Designing a minibinder against an OmpA-like domain

How can a small helical protein grip a surface where nonpolar side chains lie among charges of both signs? The target, an OmpA-like domain-containing protein from Comamonadaceae, presents such a site across a helix, a strand and a loop.

Target sequence: MIYFDYNSSEIKPEGVELIDAHARFLIANKTRQVSLEGHTDERGGREFNLALGQKRAEAVRTRMRLQGVTDIQMEAVSFGKEKPAAAGNDDAAHAQNRRAEINYAR

Starting binder, 93 residues: MMSEEERERRREERVNRIFKRALKNPEFRRRFAELSRDDAVDAFRLVRAILQVFIASEDDDEPASPEHAIERLIRQLRRLAEVYRERRRRRRR

In silico complex, binder last:
Amino acid sequence: MIYFDYNSSEIKPEGVELIDAHARFLIANKTRQVSLEGHTDERGGREFNLALGQKRAEAVRTRMRLQGVTDIQMEAVSFGKEKPAAAGNDDAAHAQNRRAEINYAR
Amino acid sequence: MMSEEERERRREERVNRIFKRALKNPEFRRRFAELSRDDAVDAFRLVRAILQVFIASEDDDEPASPEHAIERLIRQLRRLAEVYRERRRRRRR
């Protein structure tokens, strides 16, 4: 998982390393498909959080594309705040929910 | 050199043009109507927000075709419809 700070879609340095590792795998395995799924914590409206989640997923997609992954292997989608990883509204839950998931299709 | 105001205006014009063309697509109309029935969702604002992000993520010199943007939009709406459908099922159980 790639984690973000509040209201940010900027990829952190440790996230860049993880994305690049996945990109190398996808380049070597042209038939594999990945869903890049953006998420937010619960704060804010549905529409705002869907857009923010989409920005997070797009940031990951853009990094993978720069490494040589083609768009036919990737889909960037957002679930906004609709699929939390952690329940609650404390700082720990918020930090776990501010994420982009790299999910492989079968 | 283009100002931030002018870039935003161009993005809004493209969002409007793509949305108008999407309304001619039967699959998009079906997904849009499905989302519009959910009281918790403003489907018009949702579609505009998604399109704005798609366009903001493009290279200024290499914008995607409207057809490509519409295909991505339909896939995004399909995934969201699944989320809302699953949430309704859990509430009924």

All structures and binding effects here are computed predictions, and none is measured. The binder meets the target with helices 3 and 4. Each candidate is made from the best design so far, called the reference, and compared with it. Residues belong to the binder unless assigned to the target.

1. Asp42, in helix 3, hydrogen-bonds through its backbone to target Glu47, bringing like charges close. Does Asp42Glu gain or lose predicted affinity compared with the starting design?

Result: It gains affinity in the model and becomes the reference. Glu42 forms a salt bridge with target Arg46, while Leu46 and Ile50 add packing against target Arg46 and Leu50, respectively. The longer side chain probably places its charge more favorably.

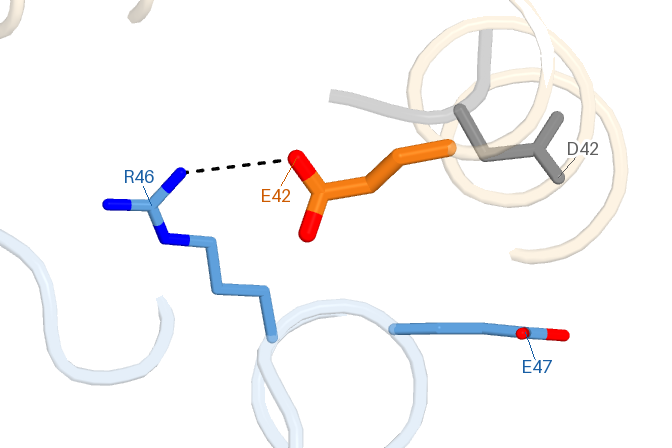
Asp42Glu beside target Arg46 and Glu47, with the old side chain gray, the new one orange and target residues blue. Each close-up shows one of several predicted models, with close polar atoms joined by dashes; the text goes by what most predictions agree on, which may be fewer bonds.

2. Met2 has no lasting target contact, Glu42 pairs with target Arg46, and Leu46 rests on target Arg46, Glu47 and Leu50. Arg79, in helix 4, pairs with target Glu37 and lies against target Phe79. Does Met2Leu/Glu42Asp/Leu46Ser/Arg79Ala make a better predicted binder?

Result: No, a worse one is predicted. Asp42 keeps the salt bridge, Ser46 only grazes target Leu50, and Ala79 retains just target Phe79. Losing arginine's charge is a plausible cause, though not isolated here.

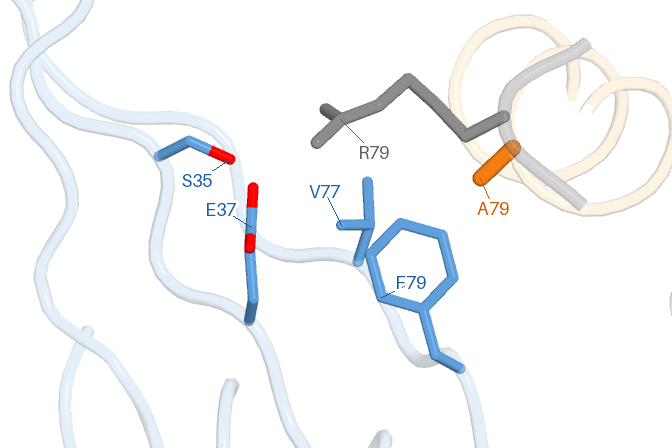
Arg79Ala with target Ser35, Glu37, Val77 and Phe79.

3. Val53, in helix 3, nestles against Ala51, Gln54 and Lys55 of the target helix. Would you expect Val53Ile to gain or lose affinity?

Result: It loses predicted affinity. Ile53 misses target Lys55, and Phe54 and Ser57 lose their packing against that helix. The extra carbon may wedge the surfaces apart.

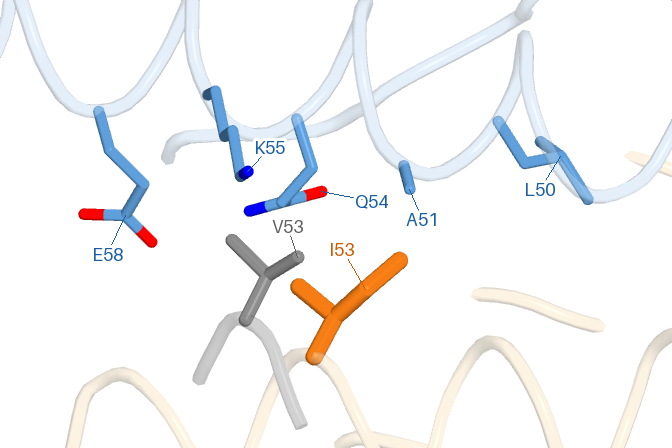
Val53Ile among target Ala51, Gln54 and Lys55.

4. Val53 sits in that same niche, while Tyr84, in helix 4, leans on target Glu82. Does Val53Trp/Tyr84Lys gain or lose predicted affinity relative to the reference?

Result: The predicted loss is large, and no reliable binding arrangement emerges. Tryptophan may be too bulky, and lysine lacks tyrosine's flat packing surface, but their effects cannot be separated.

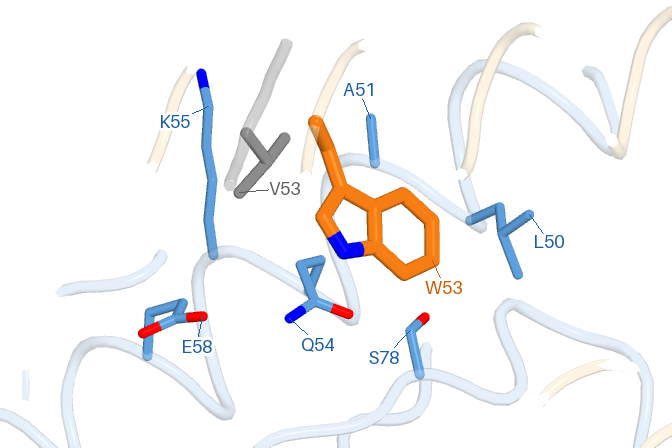
Val53Trp with target Leu50, Ala51, Gln54 and Lys55.

5. Val53 reaches target Ala51, Gln54 and Lys55 with a compact, branched side chain. Does Val53Ala make a better predicted binder?

Result: No, the model gives a worse one. Ala53 touches only target Gln54. Since isoleucine also falls short, the niche seems sized for valine.

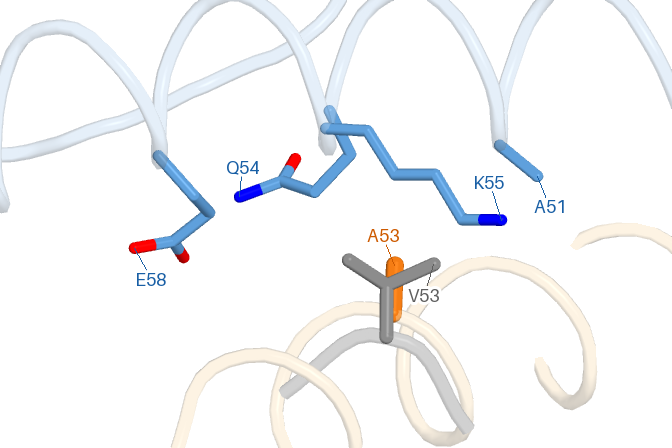
Val53Ala facing target Ala51, Gln54, Lys55 and Glu58.

6. Arg45 rests on target Glu47, and loop residue Asp59 grazes target Arg65. Arg72 pairs with target Glu58 and hydrogen-bonds to the backbone of target Ala76, while Gln76 bonds to target Gln54 and the backbone of target Ser78. Would you expect Arg45Ala/Asp59Glu/Arg72Met/Gln76Asp to gain or lose affinity?

Result: Predicted affinity falls sharply, and the binder cannot be placed with confidence. Methionine and aspartate side chains lack hydrogen-bond donors, so the hold on the target strand may be lost, although no single replacement can be blamed.

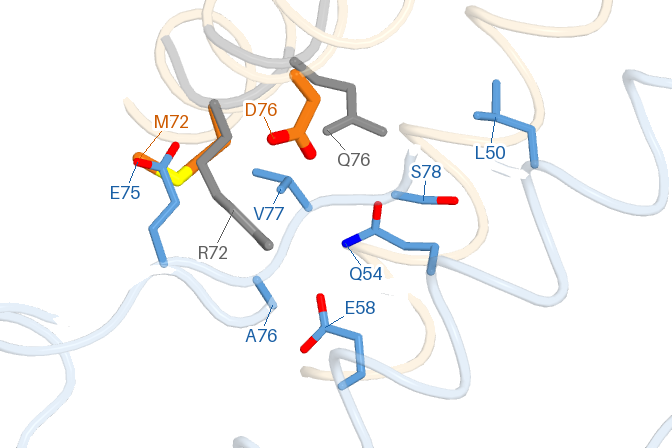
Gln76Asp and Arg72Met, laid onto the earlier pose, near target Gln54, Glu58, Ala76 and Ser78.

7. Arg79 pairs with target Glu37, and Val83 fits against target loop residues Phe79, Glu82 and Lys83. Does Arg79Tyr/Val83Tyr gain or lose predicted affinity compared with the reference?

Result: It loses heavily in the model, with no dependable complex. Removing a positive charge and crowding the loop with rings are both possible causes.

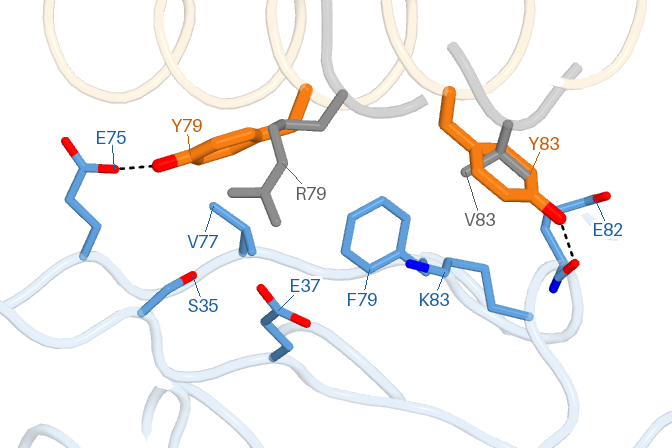
Arg79Tyr and Val83Tyr with target Glu37, Phe79, Glu82 and Lys83.

8. Arg87, in helix 4, forms a salt bridge with target Glu82 but also lies near target Arg46. Does Arg87Asn make a better predicted binder?

Result: Yes, a better one is predicted, and it becomes the reference. Asn87 hydrogen-bonds to the backbone of target Glu82. This short, neutral amide probably suits the distance to the loop while relieving repulsion.

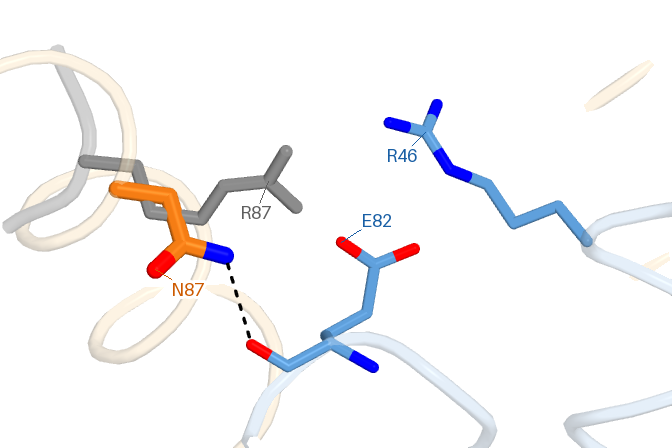
Arg87Asn near target Arg46 and Glu82.

9. Tyr84 now lies against target Arg46 and Glu82, while Arg14, Val41 and Ala81 make no persistent target contact. Would you expect Arg14Gln/Val41Glu/Ala81Val/Tyr84Phe to gain or lose affinity?

Result: It loses much predicted affinity. Phe84 only brushes target Arg46, Arg79 loses its salt bridge, and Asn87 loses its bond to the target backbone. The replacements outside the interface might disturb the binder's own packing, but the cause is unresolved.

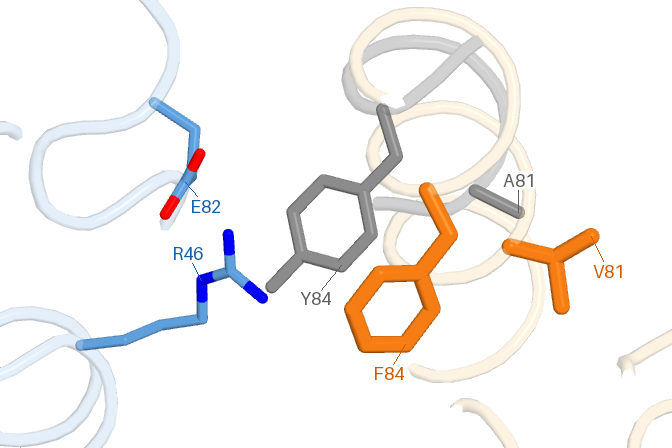
Tyr84Phe and Ala81Val with target Arg46 and Glu82.

10. In helix 3, Ile50 touches target Leu50, and Phe54 touches target Gln54. Does Ile50Leu/Phe54Met gain or lose predicted affinity relative to the reference?

Result: It gains predicted affinity, and both replacements carry forward. The binder's Leu50 spans target Leu50 and Gln54, while Met54 skims target Gln54 and Glu58. Leucine's different branching and methionine's flexibility may together fit the target helix better.

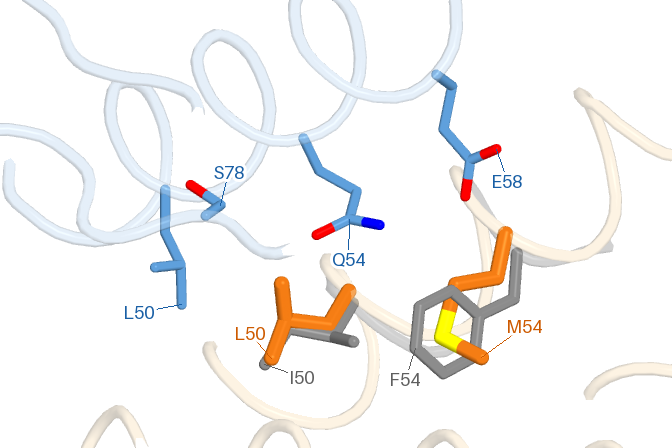
Ile50Leu and Phe54Met facing target Leu50, Gln54 and Glu58.

11. Glu42 pairs with target Arg46, Arg45 grazes target Glu47, Ser57 meets target Glu58, and Leu80 covers target Leu50. Does Glu42Asn/Arg45His/Ser57Ala/Leu80Lys make a better predicted binder?

Result: No, a far worse one is predicted, with no trustworthy placement. Burying lysine's charge against leucine and giving up a salt bridge could each be costly.

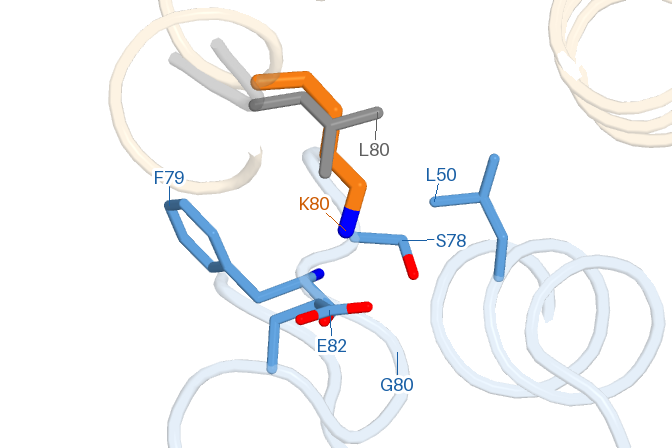
Leu80Lys near target Leu50, Ser78 and Phe79.

12. Ser57 touches target Glu58, and Tyr84 touches target Glu82. Phe19, in helix 1, and Ala64, in a loop, have no regular target partner. Would you expect Phe19Met/Ser57Ala/Ala64Arg/Tyr84Phe to gain or lose affinity?

Result: It gains predicted affinity and becomes the reference. Arg64 forms a salt bridge with target Asp71 despite nearby target Arg61. Ala57 keeps serine's contact, Phe84 lies against target Arg46 and Glu82, and Arg79 switches from target Glu37 to target Glu75. The added charge pair may help, but the gain belongs to the whole set, especially as Phe84 also appears in candidate 9.

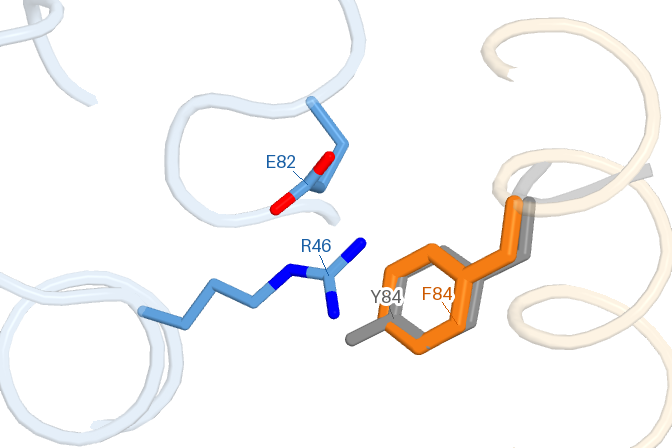
Tyr84Phe beside target Arg46 and Glu82.

13. His68, in helix 4, has no sustained target contact. Does His68Tyr gain or lose predicted affinity compared with the reference?

Result: Neither; modelled affinity is about the same, and the reference stays. Tyr68 hydrogen-bonds to target Arg61, perhaps gaining little over the bonds both could make with water.

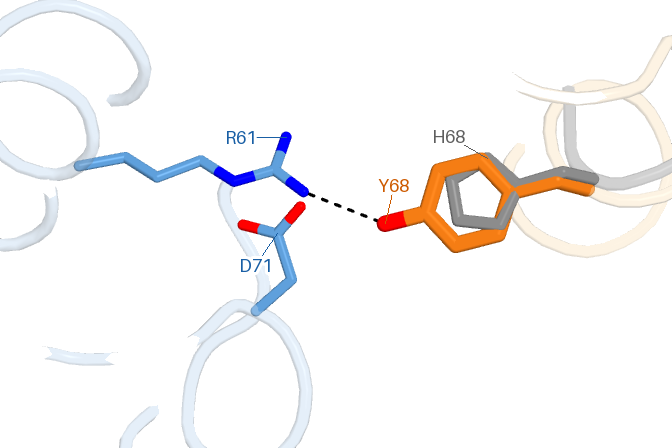
His68Tyr with target Arg61 and Asp71.

14. Arg79 pairs with target Glu75 and stretches across target Val77 and Phe79. Does Arg79Leu make a better predicted binder?

Result: No, the model gives a far worse one. Leu79 keeps the nonpolar contacts but cannot form the salt bridge, and Val83, Phe84 and Asn87 lose contacts with the target loop. Arginine's charge apparently helps hold helix 4 in position.

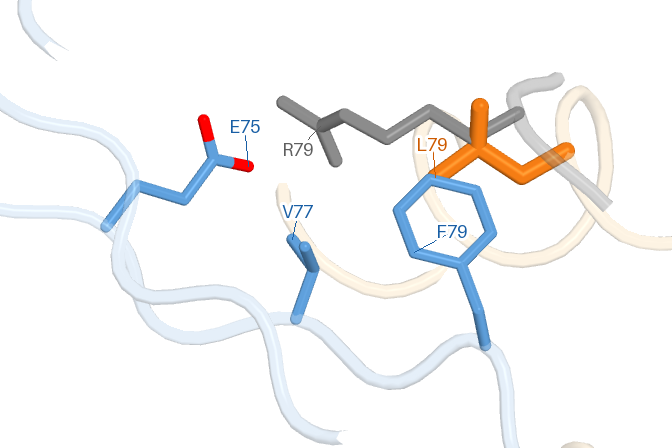
Arg79Leu beside target Glu75, Val77 and Phe79.

15. Arg11 lies in helix 1, out of contact with the target. Would you expect Arg11His to gain or lose affinity?

Result: Neither; predicted affinity is essentially unchanged, and the replacement is not kept. His11 also stays clear of the target, which likely explains the tolerance.

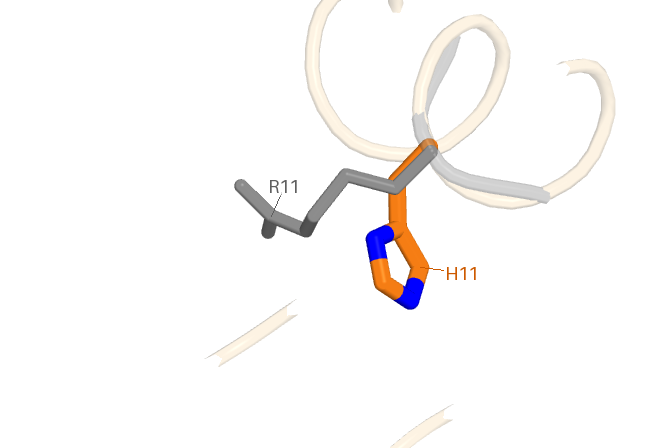
Arg11His, with no target residue near enough to draw.

16. Glu42 pairs with target Arg46, Leu46 covers target Arg46, Glu47 and Leu50, and Ala49 grazes target Glu47 and Ala51. Gln76 touches target Val77 and bonds to the backbone of target Ser78. Does Glu42Asp/Leu46Phe/Ala49Tyr/Gln76Leu gain or lose predicted affinity relative to the reference?

Result: Computed affinity drops steeply, and the binder shifts. The salt bridge and backbone bond disappear, while Phe46 meets target Leu50 and Tyr49 meets target Ala51. The rings may displace helix 3, since the binder's Leu50, Val53 and Met54 all lose contacts.

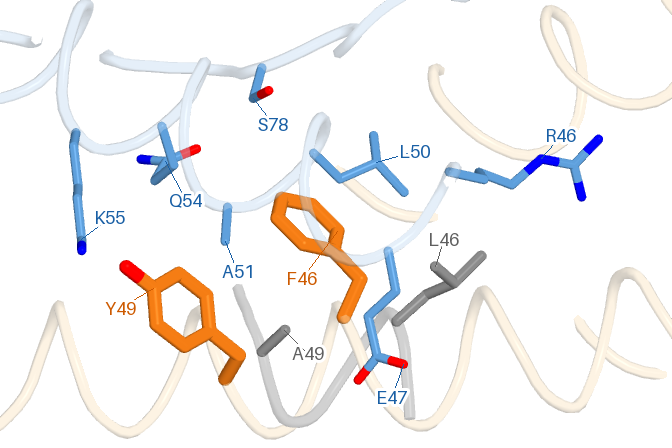
Leu46Phe and Ala49Tyr with target Arg46, Glu47, Leu50 and Ala51.

17. Leu46 rests on target Arg46, Glu47 and Leu50, while Lys20, in helix 1, has no stable target contact. Does Lys20Ala/Leu46Ser make a better predicted binder?

Result: No, it is predicted to be about the same, and the reference stands. Ser46 only brushes those residues, but added packing by Glu42, Arg45 and Leu80 may compensate.

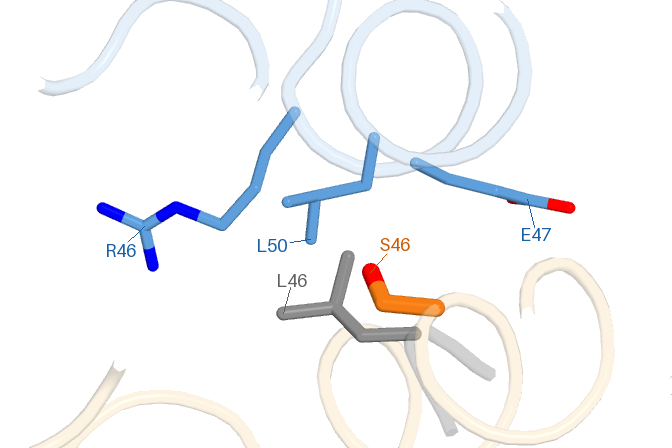
Leu46Ser facing target Arg46, Glu47 and Leu50.

18. Arg79 offers its charged tip to target Glu75 and lies along target Val77 and Phe79. Would you expect Arg79Val to gain or lose affinity?

Result: It suffers a large predicted loss. Val79 reaches only target Phe79, Arg72 loses its bond to the target backbone, and Val83 loses packing. As with leucine, a nonpolar side chain seems unable to replace arginine's charge and reach.

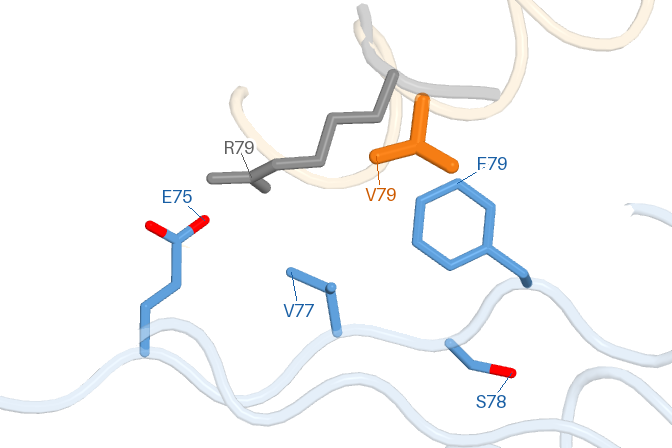
Arg79Val with target Glu75, Val77, Ser78 and Phe79.

19. Asn87 hydrogen-bonds to both the backbone and side chain of target Glu82. Does Asn87Gln gain or lose predicted affinity compared with the reference?

Result: It loses a great deal of predicted affinity. Gln87 bonds to target Arg46 instead, and Val83 and Phe84 lose contacts with the target loop. One extra methylene probably carries the amide past its best partner.

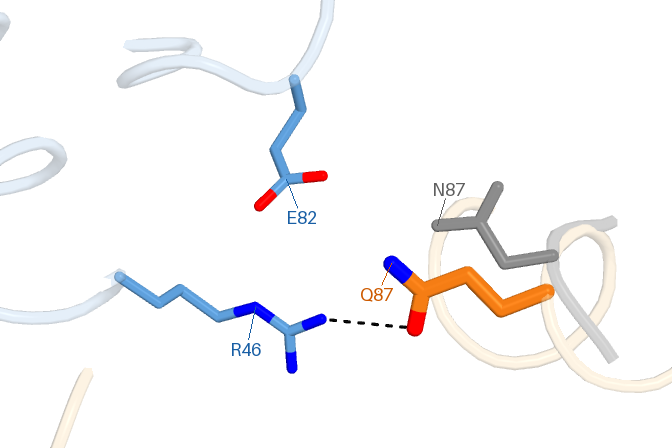
Asn87Gln near target Arg46 and Glu82, with the old binder laid onto the new pose.

The best design is candidate 12, predicted to bind far better than the start. It carries Phe19Met/Asp42Glu/Ile50Leu/Phe54Met/Ser57Ala/Ala64Arg/Tyr84Phe/Arg87Asn.

Final sequence: MMSEEERERRREERVNRIMKRALKNPEFRRRFAELSRDDAVEAFRLVRALLQVMIAAEDDDEPRSPEHAIERLIRQLRRLAEVFRENRRRRRR

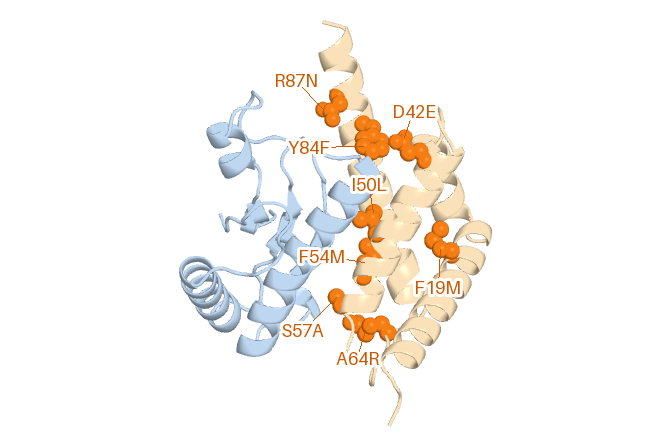
The final complex, with the target pale blue, the binder pale orange and side chains that differ from the start as orange spheres.

Along the target helix, the predictions favor glutamate at binder position 42 to meet target Arg46, and closely fitted nonpolar side chains, especially Val53. Leu50 and Met54 are favored as a pair, and Ala57, Arg64 and Phe84 only within a group. Position 46 appears more forgiving.

Along the target strand and loop, they favor Arg79, which combines packing with a salt bridge, and the short amide of Asn87. Arg72 and Gln76 bond to the target backbone, Arg75 pairs with target Glu75, and Leu80 and Val83 supply nonpolar packing, though none of these is tested alone. The predictions argue against resizing Val53, making position 79 nonpolar or lengthening Asn87 and, less directly, against crowding the interface with new rings or removing its bonds to the target backbone.